Client: Which residue stands out at this site?

Consultant: An arginine on one of the target's helices, which both chains of the starting antibody reach.

Client: The target is a BolA/IbaG family iron-sulfur metabolism protein from Buchnera aphidicola: MKKIIKSLLLKAIPLKKVYIKGDDYHLIIIAIGKIFINKNERERQQKIYSPLKTLILSNKIHALTIETYSPKEWEEYEKKNKI

The binder starts as this antibody Fv: VH: QVQLVQSGAEVKKPGSSVKVSCKASGYSITRSEMHWVRQAPGQGLEWIGYIKPVKGKIEYNQKFKDKATITADESTNTAYMELSSLRSEDTAVYYCARLSFYSSYWGQGTLVTVSS VL: DIQMTQSPSTLSASVGDRVTITCSASSSITFLHWYQQKPGKAPKLLIYTVSNLASGVPARFSGSGSGTEFTLTISSLQPDDFATYYCHQDSSAPWTFGQGTKVEVK

The two are predicted to dock like this:
Amino acid sequence: MKKIIKSLLLKAIPLKKVYIKGDDYHLIIIAIGKIFINKNERERQQKIYSPLKTLILSNKIHALTIETYSPKEWEEYEKKNKI
Amino acid sequence: QVQLVQSGAEVKKPGSSVKVSCKASGYSITRSEMHWVRQAPGQGLEWIGYIKPVKGKIEYNQKFKDKATITADESTNTAYMELSSLRSEDTAVYYCARLSFYSSYWGQGTLVTVSS
Amino acid sequence: DIQMTQSPSTLSASVGDRVTITCSASSSITFLHWYQQKPGKAPKLLIYTVSNLASGVPARFSGSGSGTEFTLTISSLQPDDFATYYCHQDSSAPWTFGQGTKVEVK
């Protein structure tokens, strides 16, 4: 499941990096890319959700948390959280 | 089985404060938006603000920025909203809600009554 | 702030009726949602982003519109559908709701 989601996202969206955490019940998608610059949270979430819509509607994804970062935002997040 | 369970109803005097809790289960509040919405008796819904703990992001409706303080305790998976300098027009049901653009889960609501 | 105006404020209908509720935004928005609320209960999401049914919502509910004008339609009203309906925008902070439309028994 995680490998399929990563492939779908990287094919559909010009992302720098994708991390997928969690388990079959609760997936967390962390997406990093310049595409998120000057986008509000709803616009960002829609860009990630759209390629995955079929999986979500078919109940193959039970619960989903979407996190998005510009490259600058990700750099600051990593400094704080030692990732 | 996402659930949001809020603290019980409160009766408060004008000028006092109240802190409403919202305990989440079935997910971690760390990486999700937790919103607060109020509804005065017989009235519509008003958005107060939200917190997204992982980004350190808190955003308030300007109307409420001097009234409400939103916090979260990730170790107990609980969000809080404190209302200060209570007035009678602050009488309302206060909801916490996990809102994403495609789904919503709401607490049961907490009635805060402000009366002399 | 983006003001959301619903019409009508109250609507009397019978089971089986086609019900239409409109929502007008003071400026153009992209993310418009519809909620159902029954007395003493929290709101329930029906439609997200104009036209997408939320999980578990019956197909008799539909949404349409763009720009500043949006519509919620119930194709054949059922007893469970008597409630108050709110439109909601989260395109621009502060996020705002319409004043509500009460659908009640004729």

Consultant: Numbering runs sequentially along each chain; binder residues are marked heavy or light, and the rest are the target's. Every structure and binding change here is computed, with no measurement to confirm it.

The arginine is R42. It forms salt bridges with heavy E33 and light D90, and lies against light F31 and light W95. Nearby, heavy F101 and heavy Y102 meet the helical face around Y49, while heavy R31 reaches the strands. Each variant is compared with the template, the best design so far.

Client: Is the heavy G26Y + light Y48F variant a stronger binder?

Consultant: No, it is predicted to bind about as well. In CDR-H1, glycine's backbone hydrogen bond to H26 gives way to a glancing tyrosine contact. In the light framework, removing the hydroxyl trades a hydrogen bond to Y49 for packing against it. Either these bonds matter little or the changes offset each other. The template stays.

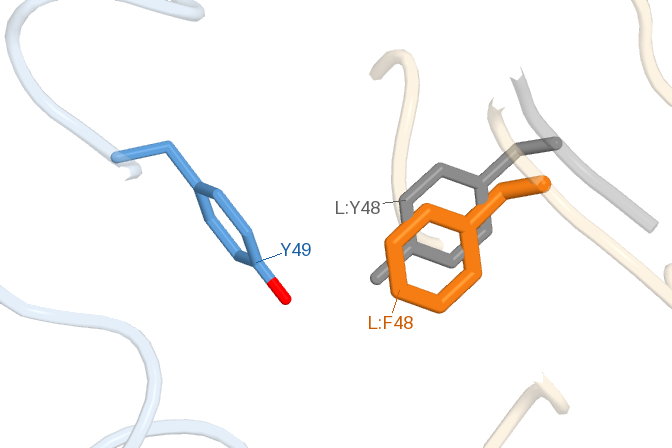
Light Y48F beside target Y49, with the old side chain gray, the new one orange and target residues blue. Throughout, dashed lines are the polar contacts of just the one model drawn; a bond that most other predictions lack is treated as absent in the text.

Client: Does heavy F101M + heavy Y102E strengthen the binder's hold?

Consultant: No, predicted binding gets far weaker. In the template's CDR-H3, the phenylalanine rests against Q45, Q46 and Y49, while the tyrosine touches Y49 and hydrogen-bonds to the L64 backbone. The variant has no reliable pose, so its contacts are unknown. A flexible methionine and a charged glutamate plausibly replace those broad rings poorly. Both edits are dropped.

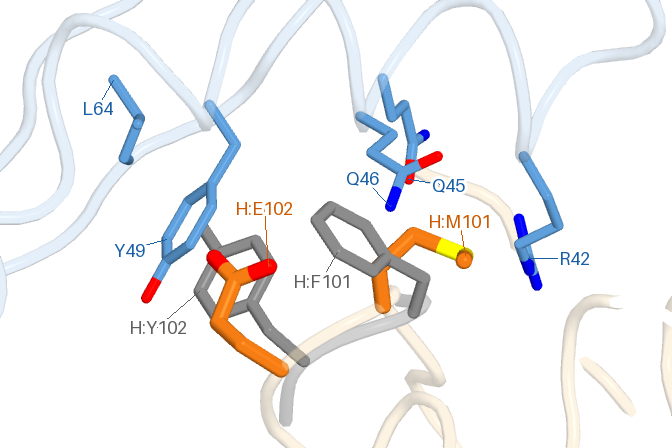
Heavy F101M + heavy Y102E, laid onto the template's pose, near target Q45, Q46, Y49 and L64.

Client: Say whether heavy S32N + heavy G56E hurts or helps.

Consultant: It helps, by the prediction. The CDR-H1 serine only grazes T65, whereas the longer asparagine lies against it and forms a hydrogen bond. In CDR-H2, glutamate adds a salt bridge to K80 where glycine had no steady contact. Light Y48 loses its bond to Y49, but the new polar pairings seem to outweigh that. They share the credit, and this becomes the template.

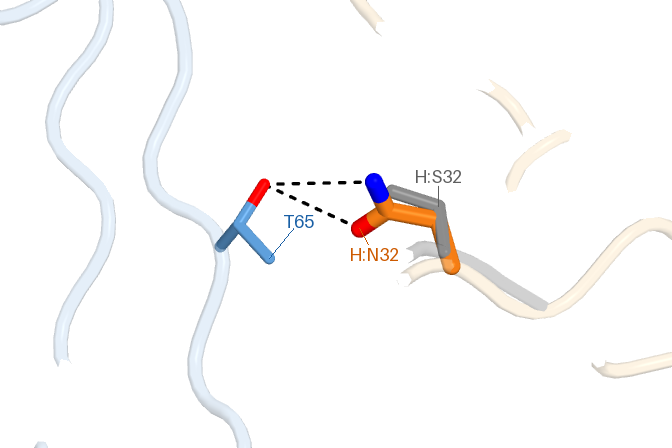
Heavy S32N beside target T65.

Client: Does the binder bind better with heavy R31K + heavy L99E?

Consultant: No, it is predicted to be far worse, and no dependable pose emerges. The template's arginine lies against I28, forms a salt bridge with E67 and hydrogen-bonds to Y77. Lysine keeps the charge but lacks the flat, branched tip. The CDR-H3 leucine only brushes R42, and a glutamate there might crowd the acids already around it. Either edit could be responsible, and neither is kept.

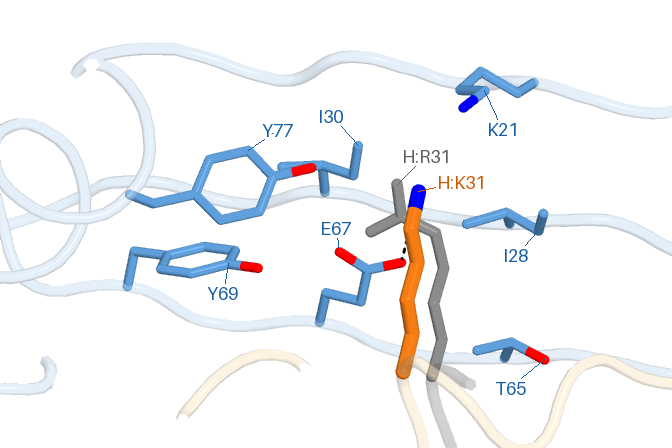
Heavy R31K among target K21, I28, E67 and Y77.

Client: Does heavy K52S + heavy F101T sacrifice binding strength, preserve it or add to it?

Consultant: A great deal of predicted strength is sacrificed. The CDR-H2 lysine forms a salt bridge with E41, and the phenylalanine covers Q45, Q46 and Y49. The variant cannot be placed with confidence, but such short replacements probably leave both patches uncovered. The template is unchanged.

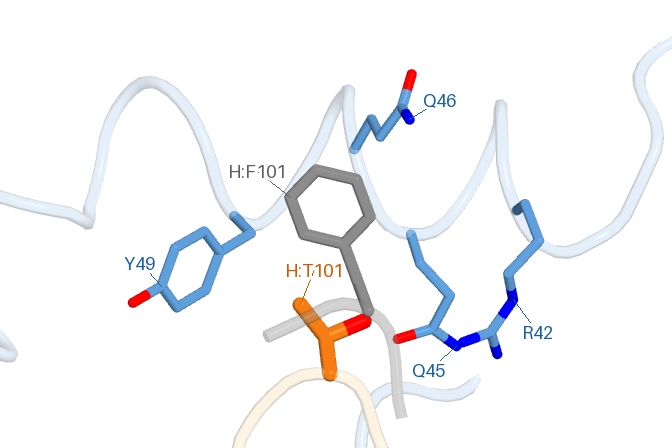
Heavy F101T near target R42, Q45, Q46 and Y49.

Client: What's the binding outcome of light S91H?

Consultant: No meaningful shift is predicted. Serine and histidine alike only skim N40 from CDR-L3, so the added ring appears to find nothing to grip. Serine stays.

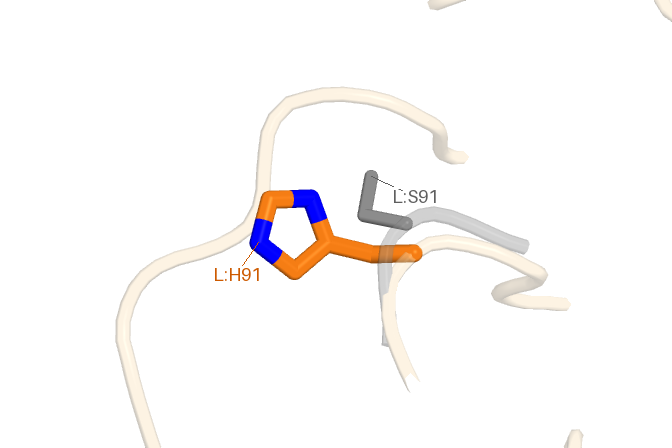
Light S91H, with no target residue close enough to be drawn.

Client: Is the heavy K55H + heavy F101W variant a stronger binder?

Consultant: No, it is modelled as far weaker, with no trustworthy pose. Although close to the like-charged R44, the CDR-H2 lysine hydrogen-bonds to the T68 backbone and lies along Y69; histidine may fall short of both. Tryptophan keeps heavy 101 aromatic but may be too bulky against the helix. The effects can't be separated, and both edits are discarded.

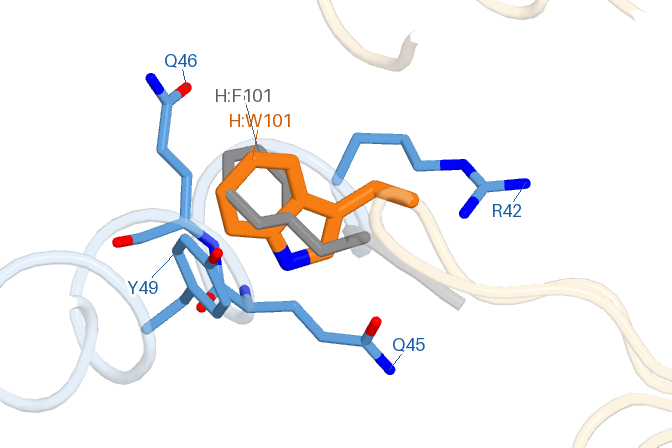
Heavy F101W near target R42, Q45, Q46 and Y49.

Client: Does heavy K52Y strengthen the hold on the target?

Consultant: Yes, it strengthens predicted binding greatly. Lysine's salt bridge with E41 is replaced by a tyrosine ring resting against that glutamate. Elsewhere, heavy L99 gains a backbone hydrogen bond to R42, and heavy R31 loses some packing with E67. An exposed salt bridge is often worth little because water competes for both charges, so covering this surface may count for more, something the earlier serine would not offer. This single edit enters the template.

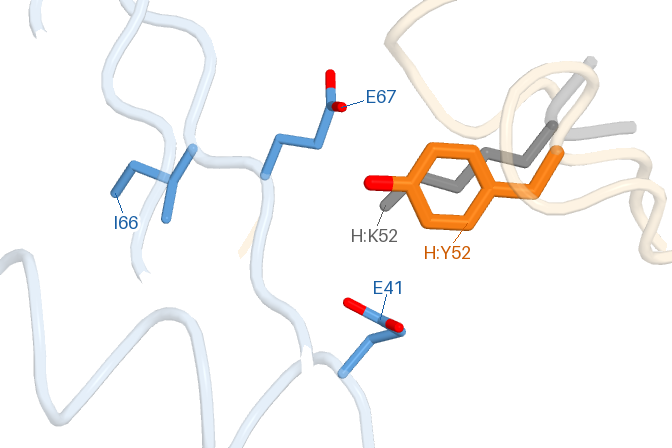
Heavy K52Y beside target E41, I66 and E67.

Client: Does heavy S100T hurt or help?

Consultant: Neither, in the prediction. Both side chains sit in CDR-H3 just at the edge of R42 and Q45, and the extra methyl makes no new contact. It isn't carried forward.

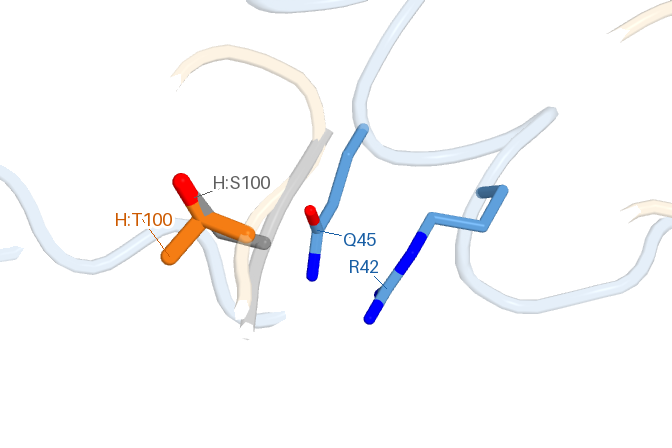
Heavy S100T near target R42 and Q45.

Client: Does the binder bind better with heavy S100R + heavy Y102T?

Consultant: No, the computed result is far worse, and the pose is uncertain. Serine's light touch on R42 and Q45 leaves little to lose, but arginine brings bulk and positive charge near R42. Threonine also removes the ring lying against Y49 and L64. Either could do harm, so the template stands.

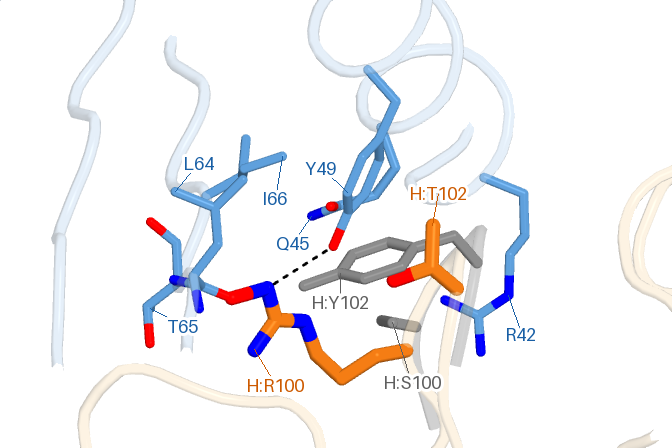
Heavy S100R + heavy Y102T near target R42, Q45, Y49 and L64.

Client: Does heavy H35Y + heavy R98D sacrifice strength, preserve it or add to it?

Consultant: Predicted strength falls sharply. Heavy 35, in CDR-H1, hardly reaches R42 as either residue. In CDR-H3, arginine hydrogen-bonds to the L64 backbone, while the short aspartate makes no lasting contact. Backbone bonds from heavy F101 to Q45 and from light S91 to N40 also vanish. That suggests the arginine helps seat the loop, though the tyrosine could contribute to the loss. Neither is kept.

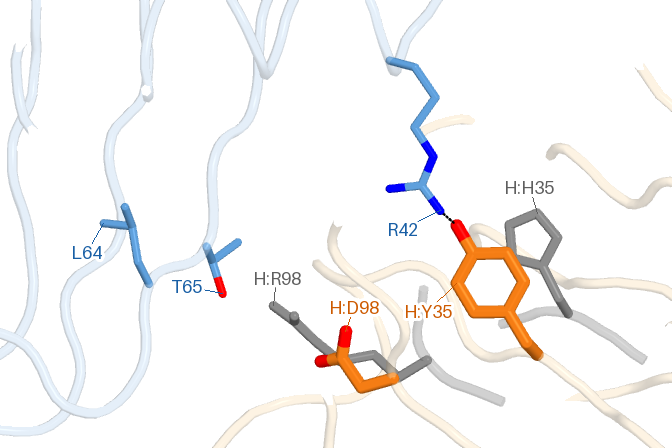
Heavy R98D + heavy H35Y near target R42, L64 and T65.

Client: What's the binding outcome of heavy R31T + light S91R?

Consultant: A large predicted reduction. Threonine touches E67 but gives up arginine's salt bridge there and its contact with I28. Heavy N32 also lets go of T65, and heavy V54 of E67. The new light-chain arginine keeps the backbone bond to N40 and forms a salt bridge with E43, while heavy K55 gains one with E73. These and other gains apparently cannot repay the disturbance along the strands. The template stays.

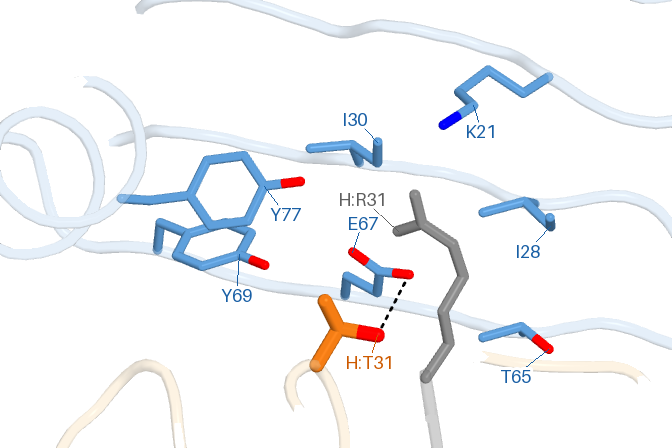
Heavy R31T among target K21, I28, T65 and E67.

Client: Is the heavy S100D + light S91D variant a stronger binder?

Consultant: No, it is expected to bind about as well. The heavy aspartate grazes Q45 and L64 without pairing with R42. The light one loses serine's backbone bond to N40, while light Y48 settles against Y49. Neither charge finds a partner, which may explain the lack of gain. Both serines remain.

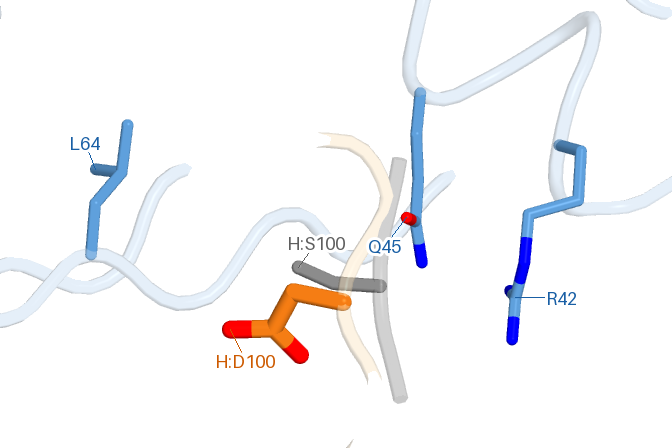
Heavy S100D near target R42, Q45 and L64.

Client: Does heavy N32G + heavy L99I strengthen the hold?

Consultant: No, predicted binding gets weaker. Glycine gives up asparagine's hydrogen bond and packing with T65. Isoleucine, branched close to the main chain, loses leucine's backbone bond to R42. Heavy Y52 slips off E41 and heavy V54 off E67. Heavy R98 picks up a bond to T65, but that and some new packing seem insufficient. The edits are set aside.

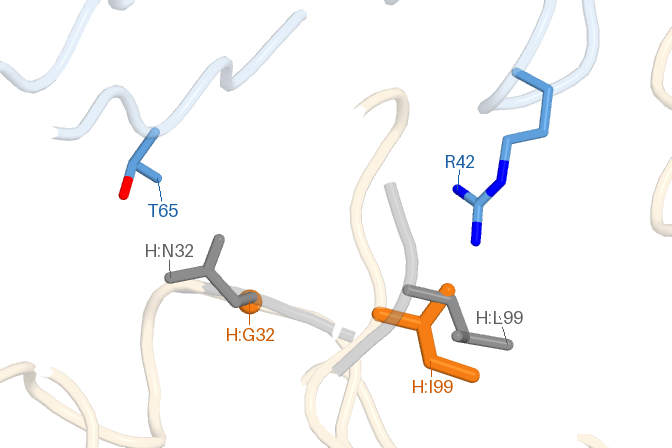
Heavy N32G + heavy L99I near target R42 and T65.

Client: Say whether heavy S28T + heavy T30I hurts or helps.

Consultant: It is predicted to help. In CDR-H1, heavy 28 goes from no steady contact to brushing H26, heavy 30 has none before or after, and heavy R31 loses its packing with I28. The contacts don't explain the gain; a change in loop shape is only a guess. Both edits join the template.

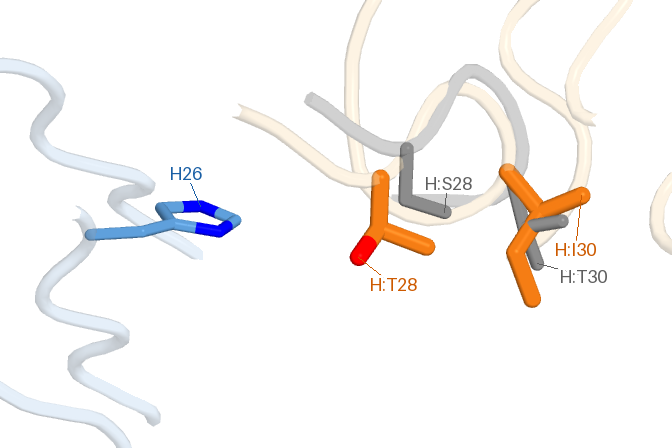
Heavy S28T + heavy T30I near target H26.

Client: Which design comes out best overall?

Consultant: That one, carrying heavy S28T + T30I + S32N + K52Y + G56E and an unchanged light chain. It has a confidently modelled interface and is predicted to bind far better than the start.

Its sequence is: VH: QVQLVQSGAEVKKPGSSVKVSCKASGYTIIRNEMHWVRQAPGQGLEWIGYIYPVKEKIEYNQKFKDKATITADESTNTAYMELSSLRSEDTAVYYCARLSFYSSYWGQGTLVTVSS VL: DIQMTQSPSTLSASVGDRVTITCSASSSITFLHWYQQKPGKAPKLLIYTVSNLASGVPARFSGSGSGTEFTLTISSLQPDDFATYYCHQDSSAPWTFGQGTKVEVK

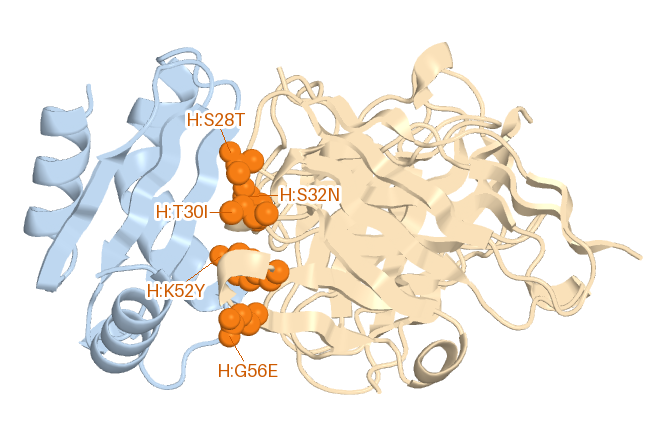
The whole final complex, with the target pale blue, the binder pale orange and side chains that differ from the start as orange spheres.

Client: So what does this target want from a binder?

Consultant: The predictions favor aromatic cover on the helices: tyrosine at heavy 52 against E41, the one gain traced to a single edit, and heavy F101 and Y102 around Y49. Along the strands, they favor arginine at heavy 31 for E67, asparagine at heavy 32 for T65, and long basic side chains at heavy 55 and 98 that reach the target's backbone. Glutamate at heavy 56 suits K80, and leucine is favored at heavy 99. Those preferences come from paired edits, so they are less certain. R42 remains held by heavy E33, light D90 and light F31, though no variant tests them.

The predictions argue against replacing the CDR-H3 rings, shortening those basic side chains, or adding a salt bridge at the edge at the expense of the strand contacts. Light 91 and small residues at heavy 100 offer little to gain.